Client: The target is a glutathione S-transferase from Pseudomonadota: MYKLYGSLGAASLAPHCVLEASGEPYEFIPVNISDEVERDPEYLKLNPHGRVPTLVMGGEVMMESAAISMYLADKHPEANLSPALDDPQRWEYLQWMTYLTNTLQETMLLKRYSSGYTTDTDTSAVSDSAATRLTQILHVLDAGLQKHVGPFFLGDNLSTVDIYLNMVLGWDPDIGAGASETKDWPNVRKNYDALFSRKDVAKILLENDFPGPVS

The starting nanobody is: EVQLVESGGGLVQPGGSLRLSCAASGFLFSLYAMGWFRQAPGQEREFVALIGRNPSITDYSDSAKGRFTISRDNAKNTVYLQMNSLKPEDTGVYFCAADYLGPGFFSSRNVEYWGQGTQVTVSS

A model of the two together, with the target as the first chain:
Amino acid sequence: MYKLYGSLGAASLAPHCVLEASGEPYEFIPVNISDEVERDPEYLKLNPHGRVPTLVMGGEVMMESAAISMYLADKHPEANLSPALDDPQRWEYLQWMTYLTNTLQETMLLKRYSSGYTTDTDTSAVSDSAATRLTQILHVLDAGLQKHVGPFFLGDNLSTVDIYLNMVLGWDPDIGAGASETKDWPNVRKNYDALFSRKDVAKILLENDFPGPVS
Amino acid sequence: EVQLVESGGGLVQPGGSLRLSCAASGFLFSLYAMGWFRQAPGQEREFVALIGRNPSITDYSDSAKGRFTISRDNAKNTVYLQMNSLKPEDTGVYFCAADYLGPGFFSSRNVEYWGQGTQVTVSS
């Protein structure tokens, strides 16, 4: 029995989608991640930074949204969310998952939570630089989506890559979910629209109040 | 320009009820999570209730659970807080709040837009 500690719409969204798709029994345990509330000392024993997600699986505790998502997708291949180790697309999957957590997500945090990245009270230099970098990253992602026929990074088959991309992009109101606030990245939009065709994923997106398709 | 305009505050006896309204303009109301915070004199703003873009997604502070009900009407761009069984500790200024990121991010630090507040006074 898995326990996923999370918060609606936060970095627990991607592992939550993978857990639902796995068909395995799990419990979603809400954590208040507001900066106005002291963290529960018992939760800090599980996640020293007091952040989400945290996966508890038997006697083991796992942090890092991308790692949890990849681990669960590999552990439950019936969910069809990751290529197997010997799949010719395994290297692409690893490349994009790492790019999303290391490059996209970090740049998003620099933009959205700039005060955590400088001691200056004026955080605008950090956020402005991050916004420029985010535009460059979106061009890379949109071009990457054009590589294969089909709406997903790996082609016709939805994977954890597509879920993770959309989780992170949903955090930026200037871009909007699926790049809904701009027309600059049409393949990102196509990817987002296709995400909702998979019912198990769509269920969790809606439960997390994730913005639905925008016409 | 974004505006959040609260109304419905006032003086009420303990055990009474009030219904707060917040009329929103200047943004795509249906895309935003909405909520209420309150502030007693000398205190920081505290979370009271939120409602997601999906009206069935709601959350309440421990002190509000069972007594307060948040709702929204997207056709009128309005969010409501029905407050029942009011107590003197509910006294404060109630602020309407709007944020794009939704329920998991709804805090006084992350809120994009604030109303000017409406006074609620519960006096014995």

How does it sit?

Consultant: Every structure and outcome here is predicted rather than measured. Numbering is sequential along each chain. In the binder's CDR2 loop, R53, N54 and I57 gather around target D209. In CDR3, Y100 and L101 cover target W171 to P173, residues 103 to 105 meet target S7 to A10, and residues 107 to 109 reach target S34 to E36. Mutated residues are always the binder's, and their partners the target's.

Client: What comes of round 1, with G52->K, I57->K, L101->Y and S108->N?

Consultant: G52 grazes D209, I57 rests against it, L101 touches W171, and S108 hydrogen-bonds to E36. The variant ranks far worse, so the start stays. No reliable pose emerges, leaving the cause open.

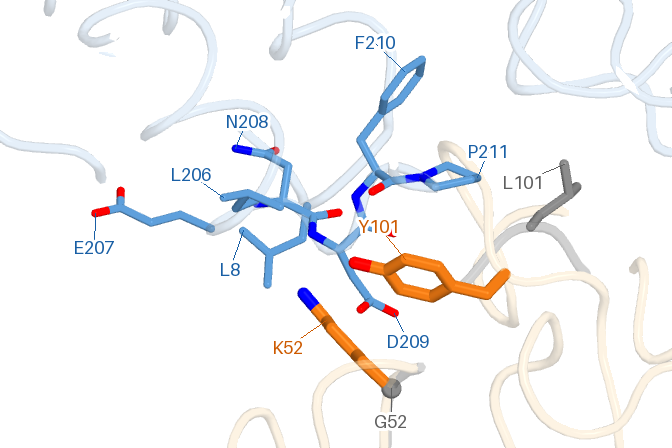
L101->Y and G52->K are overlaid on the earlier pose near target L8 and D209, with old side chains gray, new ones orange and target residues blue. Here and below, any dashes link polar atoms that lie close in one sampled model; the text follows the consensus of the predictions, so the two can differ.

Client: And A33->I with Y100->W in round 2?

Consultant: Binder A33 has no steady partner, while Y100 lies against D172 and P173 and hydrogen-bonds to A177's backbone. The pair is predicted to stabilize the complex and becomes the running best. W100 bonds to G170's backbone and spans W171, D172, P173 and P211; the new isoleucine only brushes D209. The broader indole ring may fill this patch better, though the mutations are not separated.

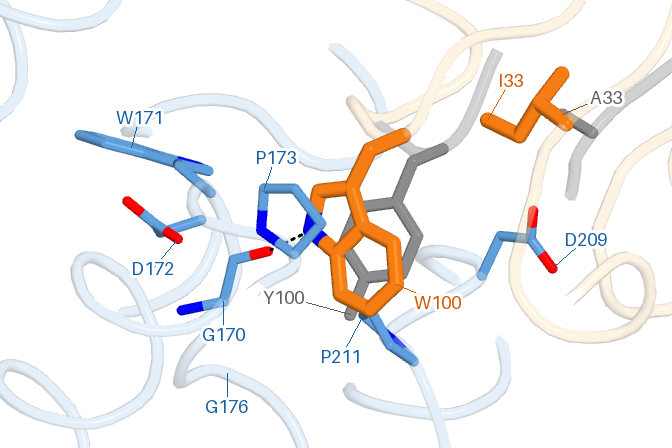
Y100->W and A33->I appear with target G170 to P173 and D209.

Client: Round 3 tries I57->R and G102->K.

Consultant: I57 leans on D209, and G102 skims L8 and G9. This is expected to be a much weaker binder and is dropped. It has no dependable pose; perhaps the long side chains lack room.

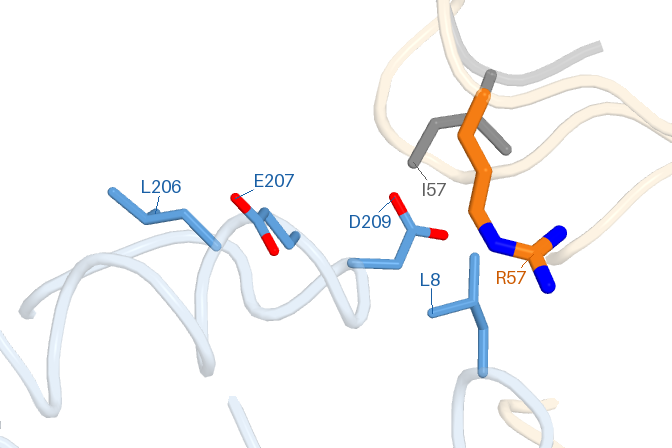
I57->R is shown near target E207 and D209.

Client: What about R53->Y and R109->H in round 4?

Consultant: Both arginines form salt bridges, R53 with D209 and R109 with D35. The result ranks far worse and is set aside. Its placement is uncertain, but losing positive charges opposite acidic residues is a plausible cause.

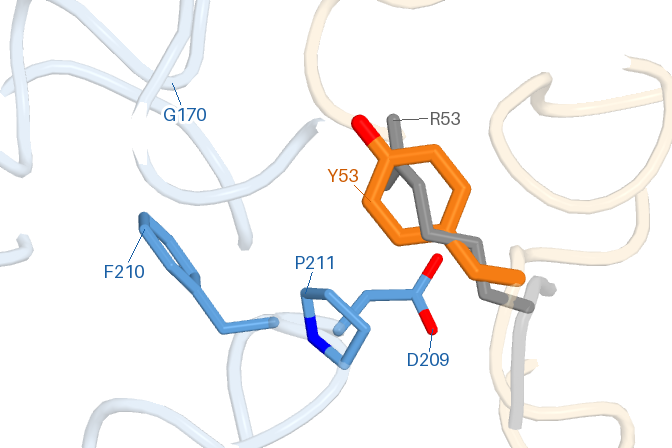
R53->Y appears beside target D209 to P211.

Client: Round 5 brings L28->T and P103->F.

Consultant: L28 makes no lasting contact, and P103 touches L8 and D209. This ranks better, and both carry forward. T28 also lacks a partner, F103 keeps only L8, and binder G104 loses its backbone hydrogen bond to L8. The contacts do not explain the gain.

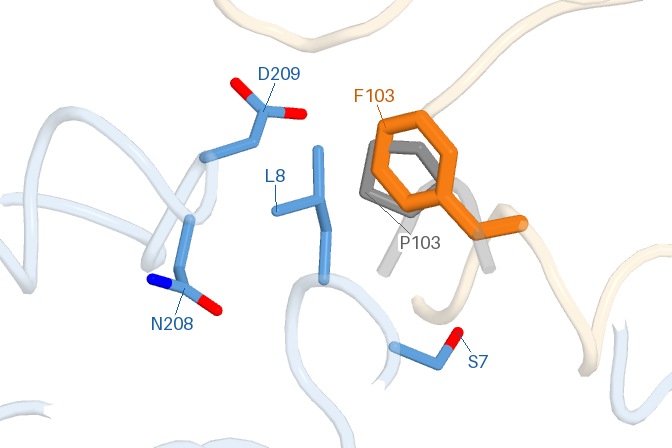
P103->F is drawn with target L8 and D209.

Client: How do I57->L and S108->A fare in round 6?

Consultant: I57 meets D209, and S108 bonds to E36 through both backbone and hydroxyl. The ranking is essentially unchanged, so the running best stands. L57 still meets D209 and A108 keeps the backbone bond, suggesting the hydroxyl is dispensable.

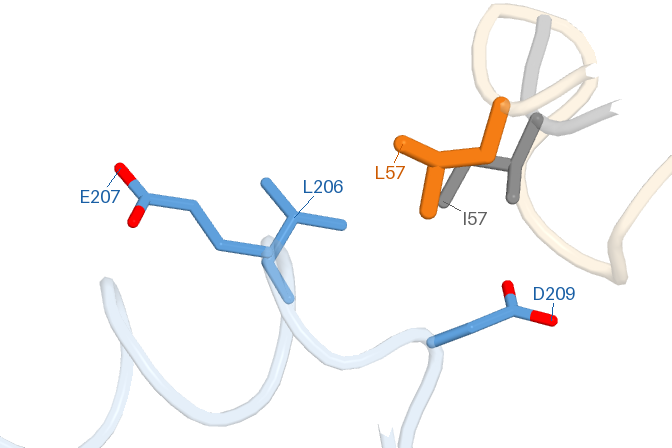
I57->L is shown with target L206, E207 and D209.

Client: Round 7 pairs W100->Y with S107->K.

Consultant: W100 covers the W171 patch and A179, while S107 bonds to D35 and touches E36. The pair is predicted to destabilize the complex greatly and is discarded. Y100 keeps most contacts and K107 forms a salt bridge with D35, but binder R53 loses its bridge to D209, and binder F105 leaves A10 and Y113. Those losses may outweigh the new charge pair.

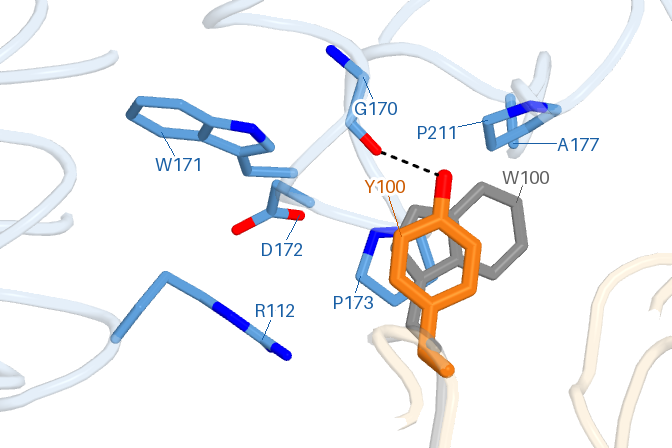
W100->Y appears against target G170 to P173.

Client: Round 8 combines L31->R, I57->L, F103->P and F105->L.

Consultant: Beforehand, L31 touches A179, I57 meets D209, F103 meets L8, and F105 lies against A10 and Y113. The combination is expected to be a stronger binder and becomes the running best. R31 bonds to G212's backbone, L57 keeps D209, P103 regains it, and L105 touches target A10 and I33. Binder G104 recovers its backbone bond to L8. CDR3 may sit better, but no single mutation can take the credit.

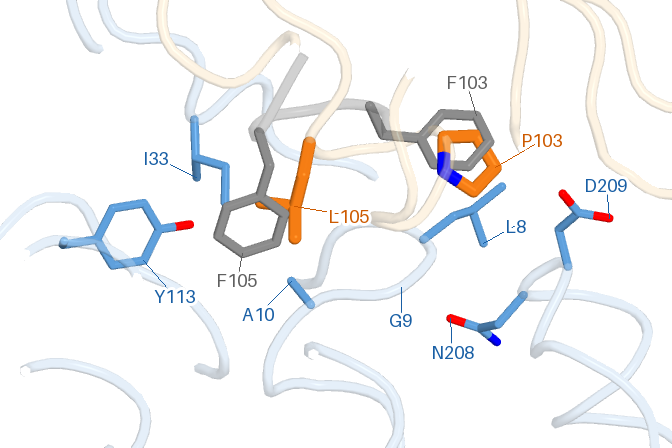
F105->L and F103->P are drawn with target L8, A10, I33 and Y113.

Client: What of G52->Y and L57->I in round 9?

Consultant: G52 scarcely reaches D209, while L57 rests on it. The variant ranks better and is kept. Y52 lies against L8 and D209, I57 makes only glancing contacts, and the pose shifts, giving binder R31 a salt bridge with E181. The tyrosine plausibly fills space that glycine leaves empty, though its effect is not isolated.

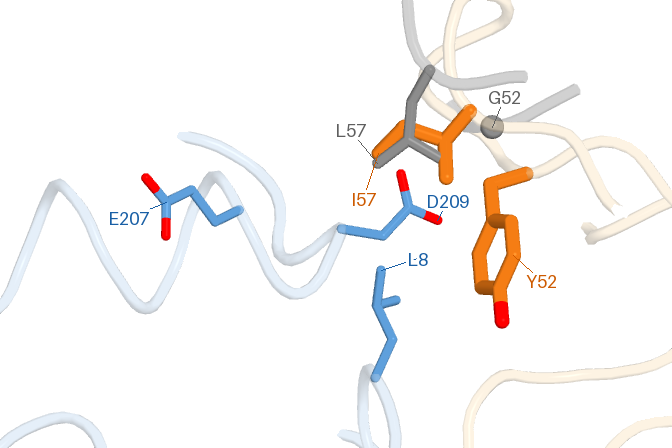
L57->I and G52->Y appear near target L8, E207 and D209.

Client: Round 10 makes R31->S and I33->H.

Consultant: R31 pairs with E181, and binder I33 grazes D209. A far weaker binder is expected, so neither stays. Without a trustworthy pose, the missing positive charge is only a suspect.

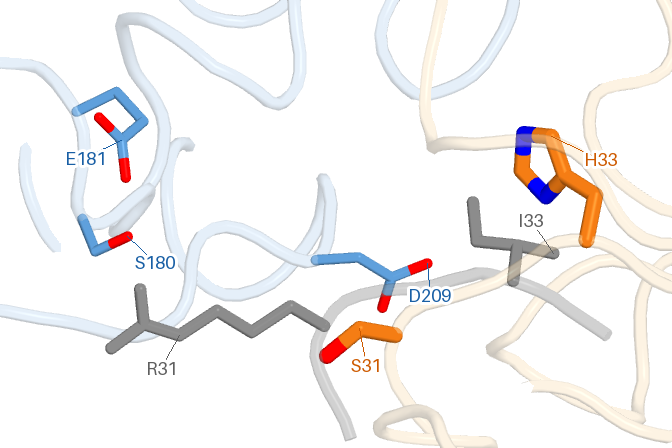
R31->S and I33->H are shown with target E181 and D209.

Client: And round 11, R53->Y with W100->F?

Consultant: R53 holds D209 by hydrogen bonds and a salt bridge; W100 bonds to G170 and covers the neighbouring patch. This ranks far worse and is dropped, with no settled pose. Tyrosine lacks arginine's charge and phenylalanine's ring cannot donate a hydrogen bond, so either could be responsible.

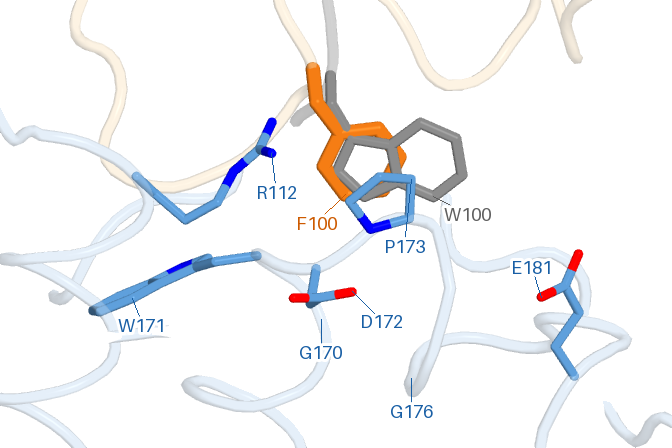
W100->F is drawn beside target G170 to P173.

Client: Round 12 tries W100->L and G104->T.

Consultant: W100 occupies that same patch, and G104's backbone bonds to Y113. Severe destabilization of the complex is predicted, and the running best holds. The pose is unclear, but leucine offers less surface and no side-chain donor, while branched threonine may strain the loop.

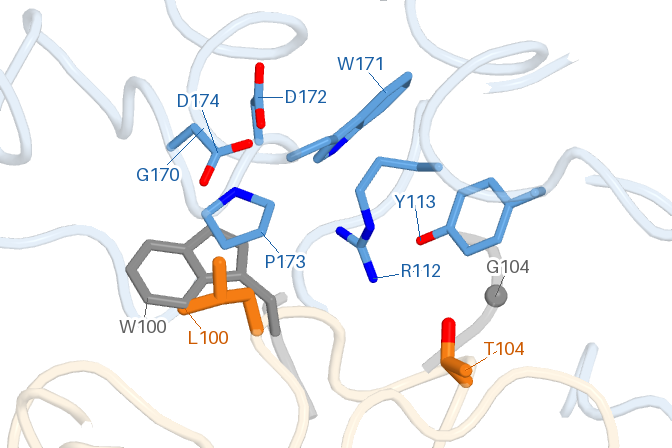
W100->L and G104->T are overlaid on the earlier pose near target W171 and Y113.

Client: What happens with L101->H and S107->G in round 13?

Consultant: L101 touches G9, D209 and F210 and bonds through its backbone to R112; S107 bonds to D35's backbone. The variant ranks much worse and is left behind. H101 instead bonds to G9 and Y113 and touches W171, binder P103 loses Y113 and W171, and G107 merely skims S34 and E36. Histidine may displace the proline while glycine loosens the loop.

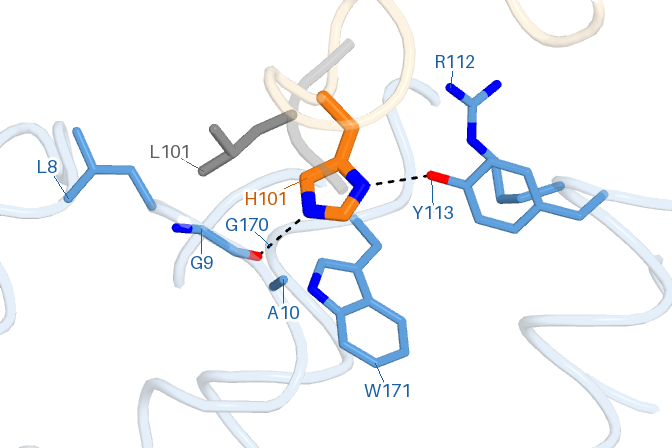
L101->H appears among target G9, Y113 and W171.

Client: Round 14 has R31->Q and G104->R.

Consultant: R31 bridges to E181, and G104 bonds to Y113. This is expected to be a weaker binder and is not kept. Q31 has no steady partner, while R104 touches Y113 but lies near target R51. Lost attraction and added repulsion may both contribute.

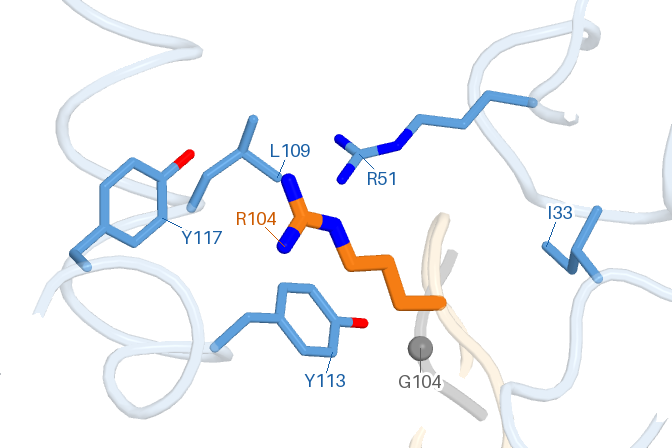
G104->R is shown with target R51 and Y113.

Client: How about Y32->F and S108->T in round 15?

Consultant: Y32 brushes P173, and S108 bonds to E36. The variant ranks about level with the running best, which stays. F32 makes no stable contact and T108 preserves the E36 bonds, so little of importance seems to change.

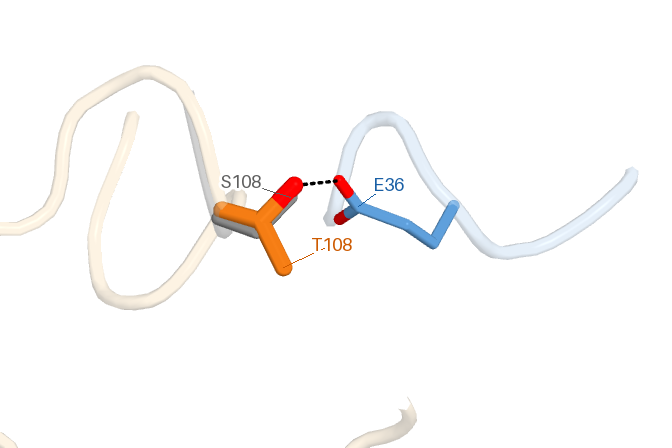
S108->T is drawn beside target E36.

Client: Round 16 tries L101->G and P103->M.

Consultant: L101 sits against G9, D209 and F210, and P103 against A10, Y113 and W171. The pair is predicted to destabilize the complex and is dropped. M103 reaches L109, R112, Y113 and W171, but G101 has no steady contact and binder R31 loses E181. Methionine's reach apparently cannot compensate.

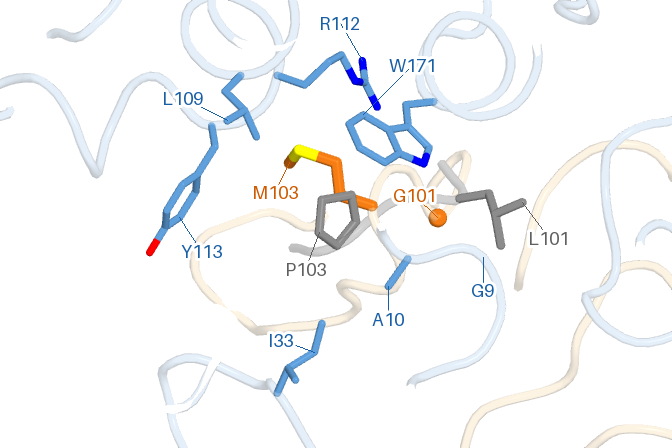
P103->M and L101->G appear with target G9, R112, Y113 and W171.

Client: Which design ranks best overall?

Consultant: The round 9 variant, which ranks far better than the start and has a confidently predicted interface. It carries L28->T, L31->R, A33->I, G52->Y, Y100->W and F105->L.

Its sequence is: EVQLVESGGGLVQPGGSLRLSCAASGFTFSRYIMGWFRQAPGQEREFVALIYRNPSITDYSDSAKGRFTISRDNAKNTVYLQMNSLKPEDTGVYFCAADWLGPGLFSSRNVEYWGQGTQVTVSS

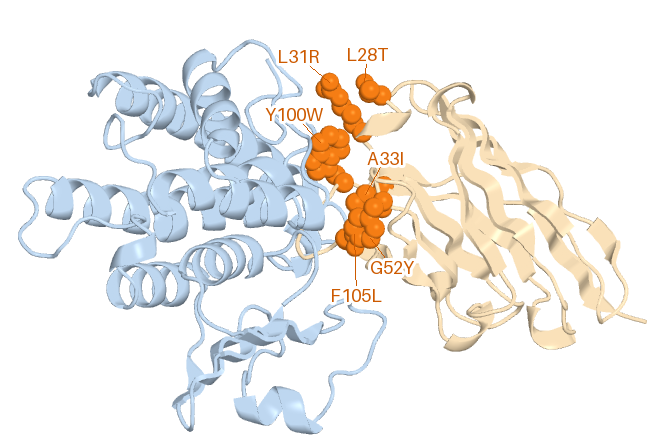
The whole complex shows the target in pale blue and the binder in pale orange, with side chains that differ from the start as orange spheres.

Client: So what does this target want from a binder?

Consultant: The predictions favor arginines at binder positions 31 and 53, facing target E181 and D209, and tryptophan at 100, bonding to target G170 and covering W171 to P173. They favor tyrosine at 52 against target L8, leucine at 101 and proline at 103 for nonpolar contact, and glycine at 104 beside target Y113. Serines at 107 and 108 suit target D35 and E36, though 108 tolerates alanine or threonine.

They disfavor smaller residues at 100, removing those arginines, and adding positive charge indiscriminately: variants with lysine or arginine at 52, 57, 102, 104 or 107 all rank worse. Since every round combines mutations, each single-position preference remains an inference.